Designing a minibinder for the GCN5 N-acetyltransferase from Youngiibacter

Target sequence: MDGYRIVNEPDEGKFFVVTESGERLGEMEYILKDGLITVLHTNLEPVLQGTGMGQKLVDNVADFARDNNFKVNASCFYARKVLAKHADRYADILGPEVEATL

Starting binder sequence: DEEEERIIDMFDEYAFLGGSVEKFIERFRRALERDPRLAKRVLRRIAAPTPEYEQYEPGRRFYEEAMAEMERLVEEFEAEQ

Predicted structure:
């Protein structure tokens, strides 16, 4: 049972994984410029490792892109691997850097 | 197979986000005991790494250590059959 939620804080350029009490235990940092999200960094505290939370963070970034007609690039190797590995799932929002790796 | 894919996704998460080899191997060992054919399929798929593992040194080190341990566990499991 997950007691965590993912929140987007655009003013910080980050998605956070937060507990019910508001403690931040994970993050995915991005920049947004000219309709292109670039994921820069992903971090999960040890308690979150192996829980599938990394995948959920990528899904949240993808939904944010879909909702706004943005595309998603990634310099973060984790995010890049997830997007490329499941490229059919993310086909509608892949940015040029990820597409080039396919 | 949904469970096979879940374990592979978990491997990548550990490898790229600073996860513990020991903790992943503990989970792999339980998977091997529960469903050896699935665990062996997972091992075969992980044995064909993507380019990102060459580009990110900590992930590459995780991969090398975890592969050696998984191979050892499968060998031990088979010897006990």
């Amino acid at each position: 049972m997950d007691g965590y939620r993912i929140v987007n804080e655009p003013d910080e350029g980050k998605f956070f994984v937060v507990t019910e009490s508001g403690e931040r235990l994970g993050e995915m940092e991005y920049i947004l410029k000219d309709g292109l999200i670039t994921v820069l960094h992903t971090n999960l505290e040890p308690v979150l490792q192996g829980t599938g939370m990394g995948q959920k963070l990528v899904d949240n970034v993808a939904d944010f892109a879909r909702d706004n007609n943005f595309k998603v690039n990634a310099s973060c190797f984790y995010a890049r691997k997830v997007l490329a590995k499941h490229a059919d799932r993310y086909a509608d929002i892949l940015g040029p850097e990820v597409e080039a790796t396919l | 197979d949904e469970e096979e894919e879940r374990i592979i996704d978990m491997f990548d998460e550990y490898a790229f986000l600073g996860g513990s080899v020991e903790k992943f191997i503990e989970r792999f060992r339980r998977a091997l005991e529960r469903d050896p054919r699935l665990a062996k399929r997972v091992l075969r798929r992980i044995a064909a790494p993507t380019p990102e593992y060459e580009q990110y040194e900590p992930g590459r080190r995780f991969y090398e250590e975890a592969m050696a341990e998984m191979e050892r566990l499968v060998e031990e499991f088979e010897a006990e059959q």

All structures and binding effects described here were predicted by computation, and none was measured.

1. The first candidate, I7L+L17F+R45E+G59A, was predicted to strengthen binding and became the current lead. Only position 17, in the binder's first helix, touched the target consistently. Leucine there had rested against target T42, L44 and Y78, and the larger phenylalanine ring extended the packing to target N43 and Q49. Elsewhere, hydrogen bonds from binder R27 to target G50 and from binder T50 to target K81 disappeared, although T50 now lay against that lysine. The ring's broader coverage plausibly helped, but this candidate could not separate the four replacements.

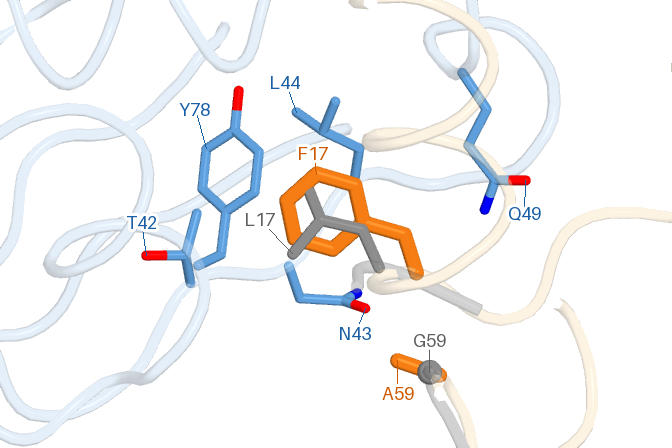
L17F and G59A with target T42, N43, L44, Q49 and Y78, showing old side chains in gray, new ones in orange and target residues in blue. In every panel, a dashed line is a polar contact in that particular model; the text follows the consensus of the predictions, so the two can differ.

2. For Y14T+F16D, the predicted effect was strongly negative. In the current lead, binder Y14 covered target Q49 and G50, while binder F16 nestled among target F77, Y78 and K81. The candidate could not be placed reliably on the target. Removing both rings probably gave up much of that packing, and a charged aspartate would be costly to bury beside aromatic side chains.

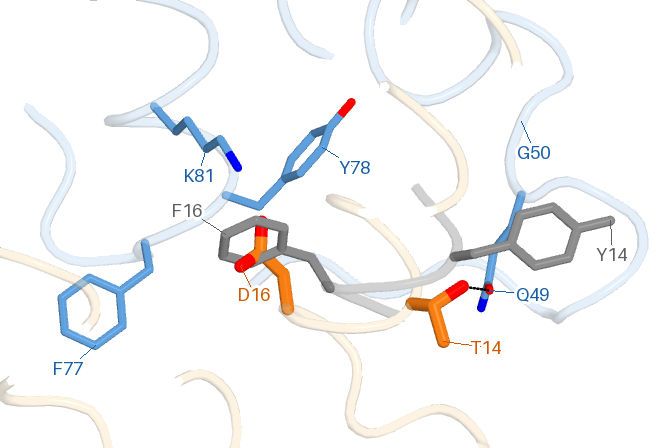
F16D and Y14T with target Q49, G50, F77, Y78 and K81.

3. Q55R+Y56L was predicted to weaken binding. Both original binder residues leaned on target F77. Leucine still reached that ring, but arginine made no lasting contact. The cost may have come from the missing contact at 55, the loss of an aromatic surface at 56, or both.

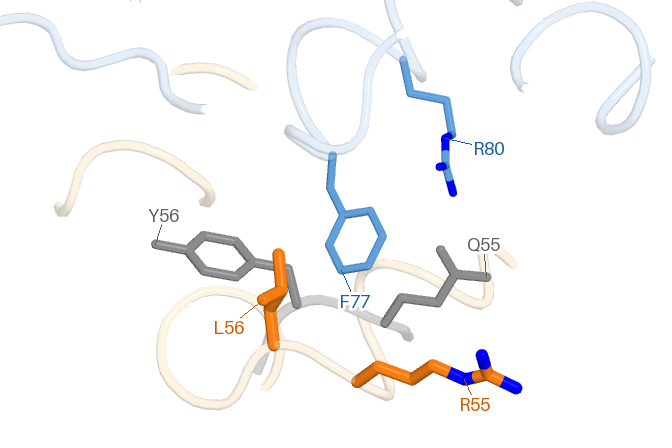
Q55R and Y56L with target F77 and R80.

4. E13D+Y56V brought a predicted loss. Binder E13 had hydrogen-bonded to the target backbone from G50 through G54, where a loop runs into a helix. Such sites often expose backbone NH groups that suit a carboxylate. Aspartate, one carbon shorter, kept only the G50 link from that network and found a hydrogen bond to target Y78. Binder Y14 also slipped off target G50, while the valine at 56 still touched target F77. Aspartate's shorter reach was a likely cause, though the valine may have contributed.

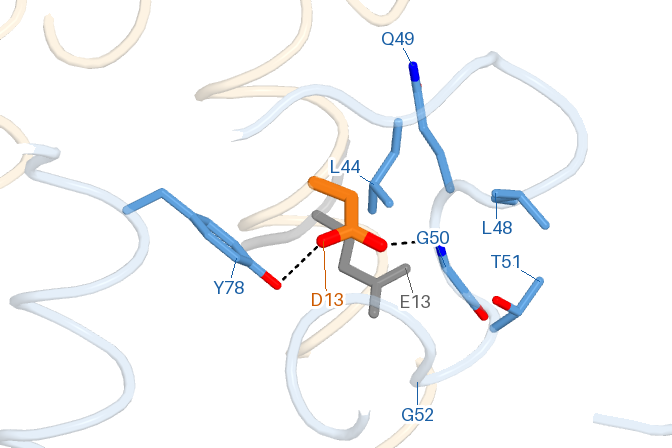
E13D with target L44, L48 through G52, and Y78.

5. The single replacement Y14W was predicted to diminish binding. Tyrosine had lain across target Q49 and G50. Tryptophan stayed against Q49 and added a hydrogen bond to its backbone, but left G50. The bulkier ring may have fitted this loop less well, and the added hydrogen bond apparently did not compensate.

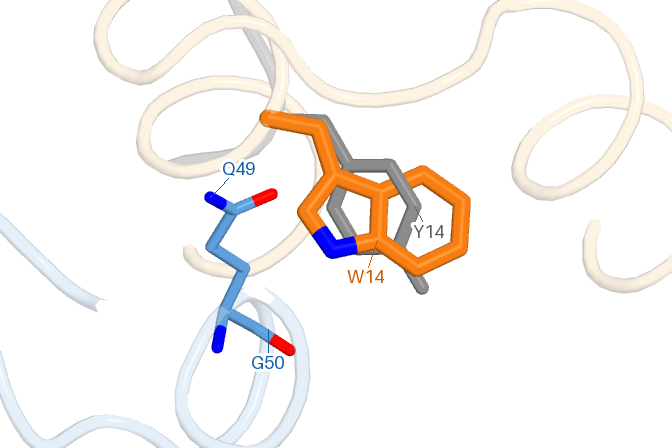
Y14W with target Q49 and G50.

6. With E13K+Y53L, the predicted loss was large, and no dependable bound arrangement emerged. Lysine reversed the charge of the binder side chain that had engaged the target's G50 to G54 backbone, and it cannot accept hydrogen bonds as glutamate does. Leucine also removed the binder ring that had rested on target K81, so both replacements could have mattered.

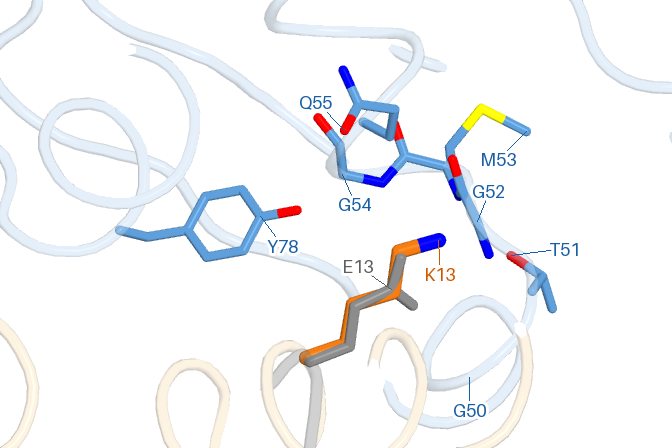
E13K, laid onto the current lead's pose, with target G50 through Q55 and Y78.

7. D12N+E13Q+Y14P+Q55Y was predicted to weaken binding sharply. With no trustworthy model of the complex, only the old contacts offered clues. The amides neutralized binder D12, which had formed a salt bridge with target K81, and binder E13, which had held the target loop. Proline removed the ring at 14 and could have distorted the binder's first helix. The part played by tyrosine at 55 remained unknown.

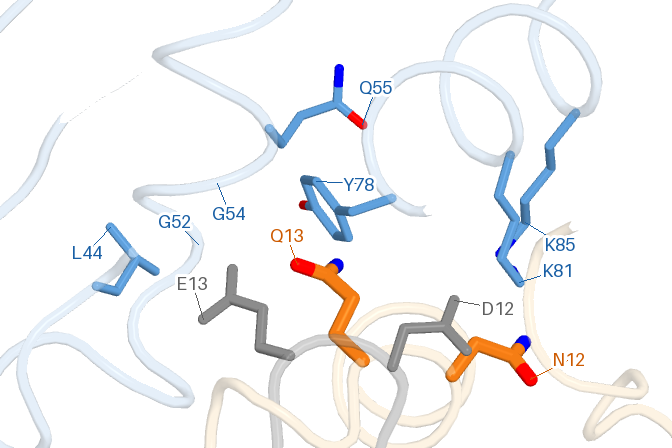
E13Q and D12N, superimposed on the current lead's pose, with target L44, G52, G54, Q55, Y78, K81 and K85.

8. R27Q was predicted to boost binding, and this candidate became the current lead. Position 27 sat in the binder's second helix, where neither the arginine in the previous lead nor the new glutamine touched the target consistently. Direct contacts did not explain the gain.

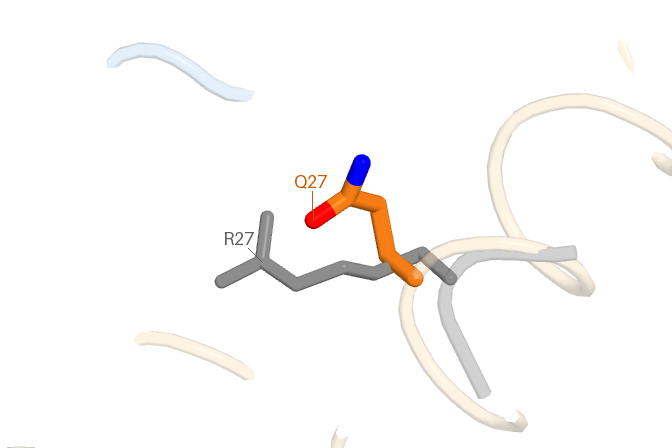
R27Q, with no target residue near enough to draw.

9. The predicted effect of E13Q+E52N+Y53F+Q55F was strongly negative, and the candidate's position on the target was unresolved. Binder E52 had lain against target F77, R80 and K81, with binder Y53 on K81 and binder Q55 on F77. Removing negative charge both beside this basic patch and at the target loop offered a plausible explanation, although the two new phenylalanines could not be ruled out.

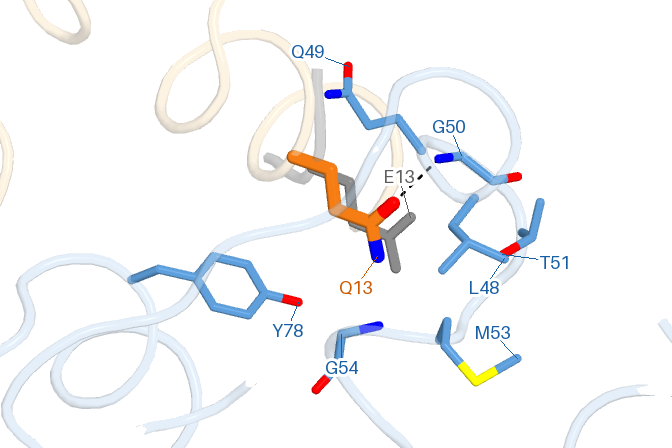
E13Q with target L48 through T51, M53, G54 and Y78.

10. E52D alone gave a predicted loss. Aspartate preserved the charge and the contacts with target F77 and K81, but no longer reached target R80. A salt bridge between binder E5 and target K85 also disappeared. Side-chain length therefore seemed to matter at this spot in the binder's fourth helix.

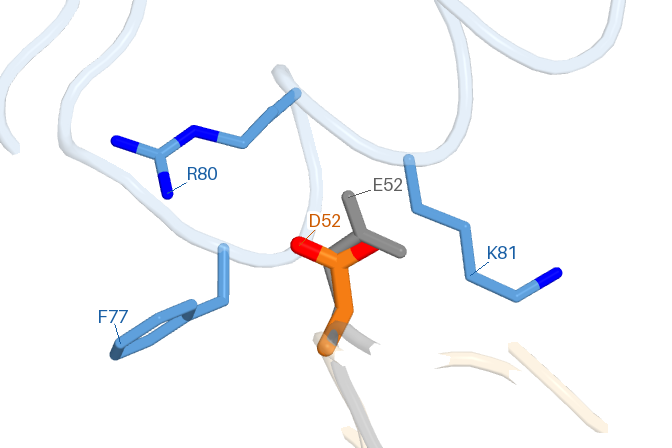
E52D with target F77, R80 and K81.

11. M10S+E13H+Y14L+Q55W was predicted to diminish binding greatly, leaving no reliable picture of the new contacts. Binder M10, E13 and Y14 had all met the target loop around G50, so much of that surface changed at once, along with a partner of target F77. Histidine was probably a poor substitute for the carboxylate, but its effect was not isolated.

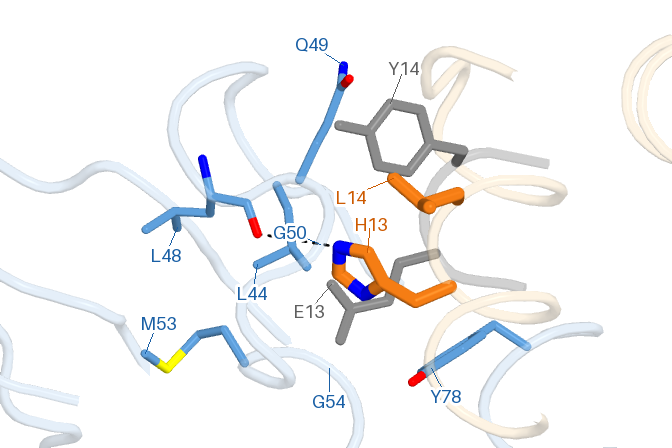
E13H and Y14L with target L44, L48, Q49, G50, M53, G54 and Y78.

12. E5H+D9L left predicted binding essentially unchanged, and the current lead was retained. Both binder acids lost their salt bridges to target K85, and the leucine only grazed target G52. Binder E45 paired with K85 instead, which suggested that this flexible lysine could switch acidic partners at little cost.

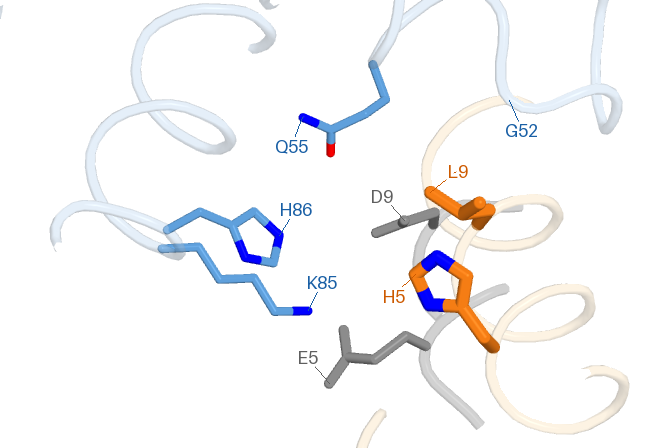
D9L and E5H with target G52, Q55, K85 and H86.

13. M10A+G18K produced a predicted gain and became the current lead. Alanine kept methionine's contact with target G50. In the binder loop after the first helix, glycine had brushed target Q49, whereas lysine found no regular partner. Binder Y14 gained a hydrogen bond to the backbone of Q49. A smaller residue at 10 may have let the helix settle more comfortably, but neither replacement was tried alone.

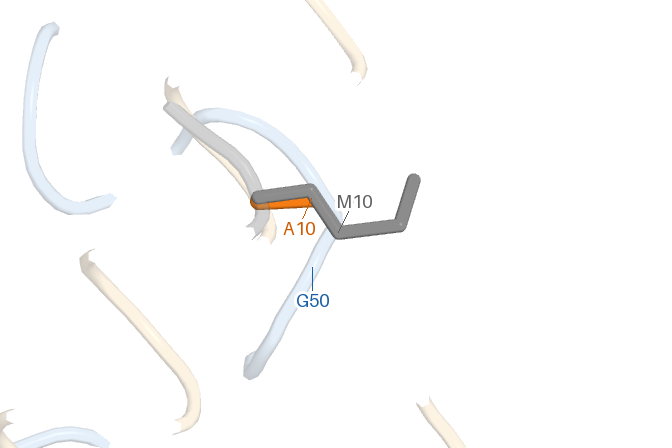
M10A with target G50.

14. F17L, a return to the starting residue, was predicted to weaken binding. Leucine retained contact with target T42, L44 and Y78, and the binder backbone still hydrogen-bonded to target Q49, but the packing against target N43 and Q49 was gone. A new salt bridge from binder D12 to target K85 did not offset the change. This single replacement supported the inference that the broader ring suited the site.

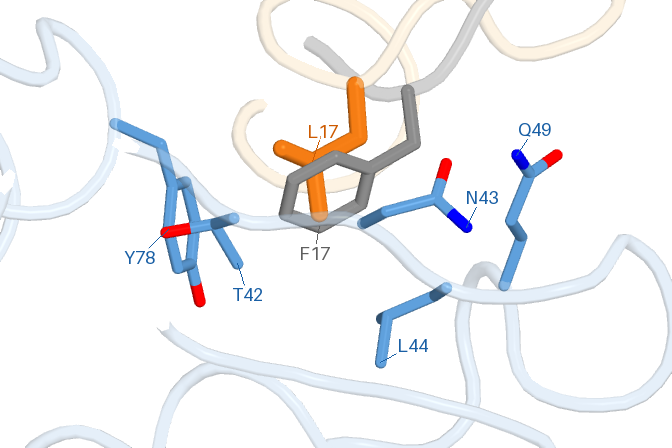
F17L with target T42, N43, L44, Q49 and Y78.

15. For E3A+I25L+I46L+Q55S, the predicted effect was positive, making it the current lead. Serine touched target F77, as glutamine had, and the other three positions had no persistent target contact before or after. The contacts gave no clear explanation. Alanine and leucine favor helices and might have steadied the binder's fold.

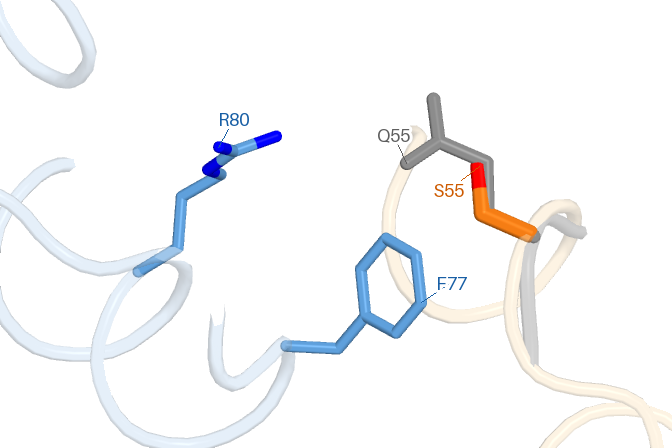
Q55S with target F77 and R80.

16. R37E had a roughly neutral predicted effect and was not carried forward. Neither residue engaged the target from this position in the binder's third helix, which may be why reversing the charge mattered so little.

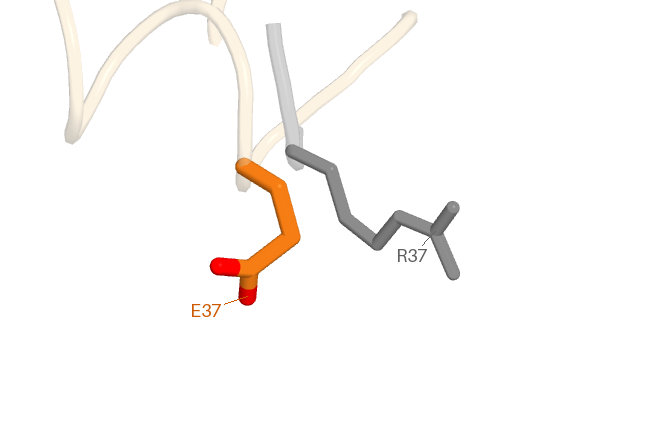
R37E, with no target residue within drawing range.

The best design overall was candidate 15, with a large predicted gain in binding over the start and a confidently modelled interface. It carried E3A+I7L+M10A+L17F+G18K+I25L+R27Q+R45E+I46L+Q55S+G59A.

Final binder sequence: DEAEERLIDAFDEYAFFKGSVEKFLEQFRRALERDPRLAKRVLRELAAPTPEYESYEPARRFYEEAMAEMERLVEEFEAEQ

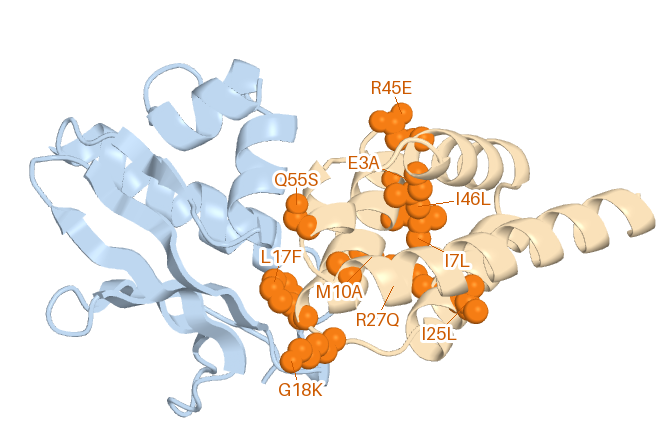
The final complex, with the target in pale blue, the binder in pale orange and side chains that differ from the start as orange spheres.

Against this target, the predictions favored a first helix presenting glutamate at binder position 13 to the target's G50 to G54 backbone, with aromatic residues beside it. Tyrosine at 14 was preferred to tryptophan over target Q49 and G50, and phenylalanine at 17 to leucine across target T42 to L44, Q49 and Y78. Phenylalanine at 16 met target F77, Y78 and K81. Every candidate that altered 13 or 16 showed a predicted loss, though each also carried other replacements.

Along the target helix from F77 to K85, the favored design placed binder D12 and Y53 against K81, binder Y56 against F77, and an acid within reach of K85. Glutamate was preferred to aspartate at binder position 52, while small residues sufficed at 10 and 55. The predictions argued against shortening, neutralizing or reversing the charge of the glutamate at 13, shortening the one at 52, putting proline in the first helix, and stripping aromatic rings from the interface.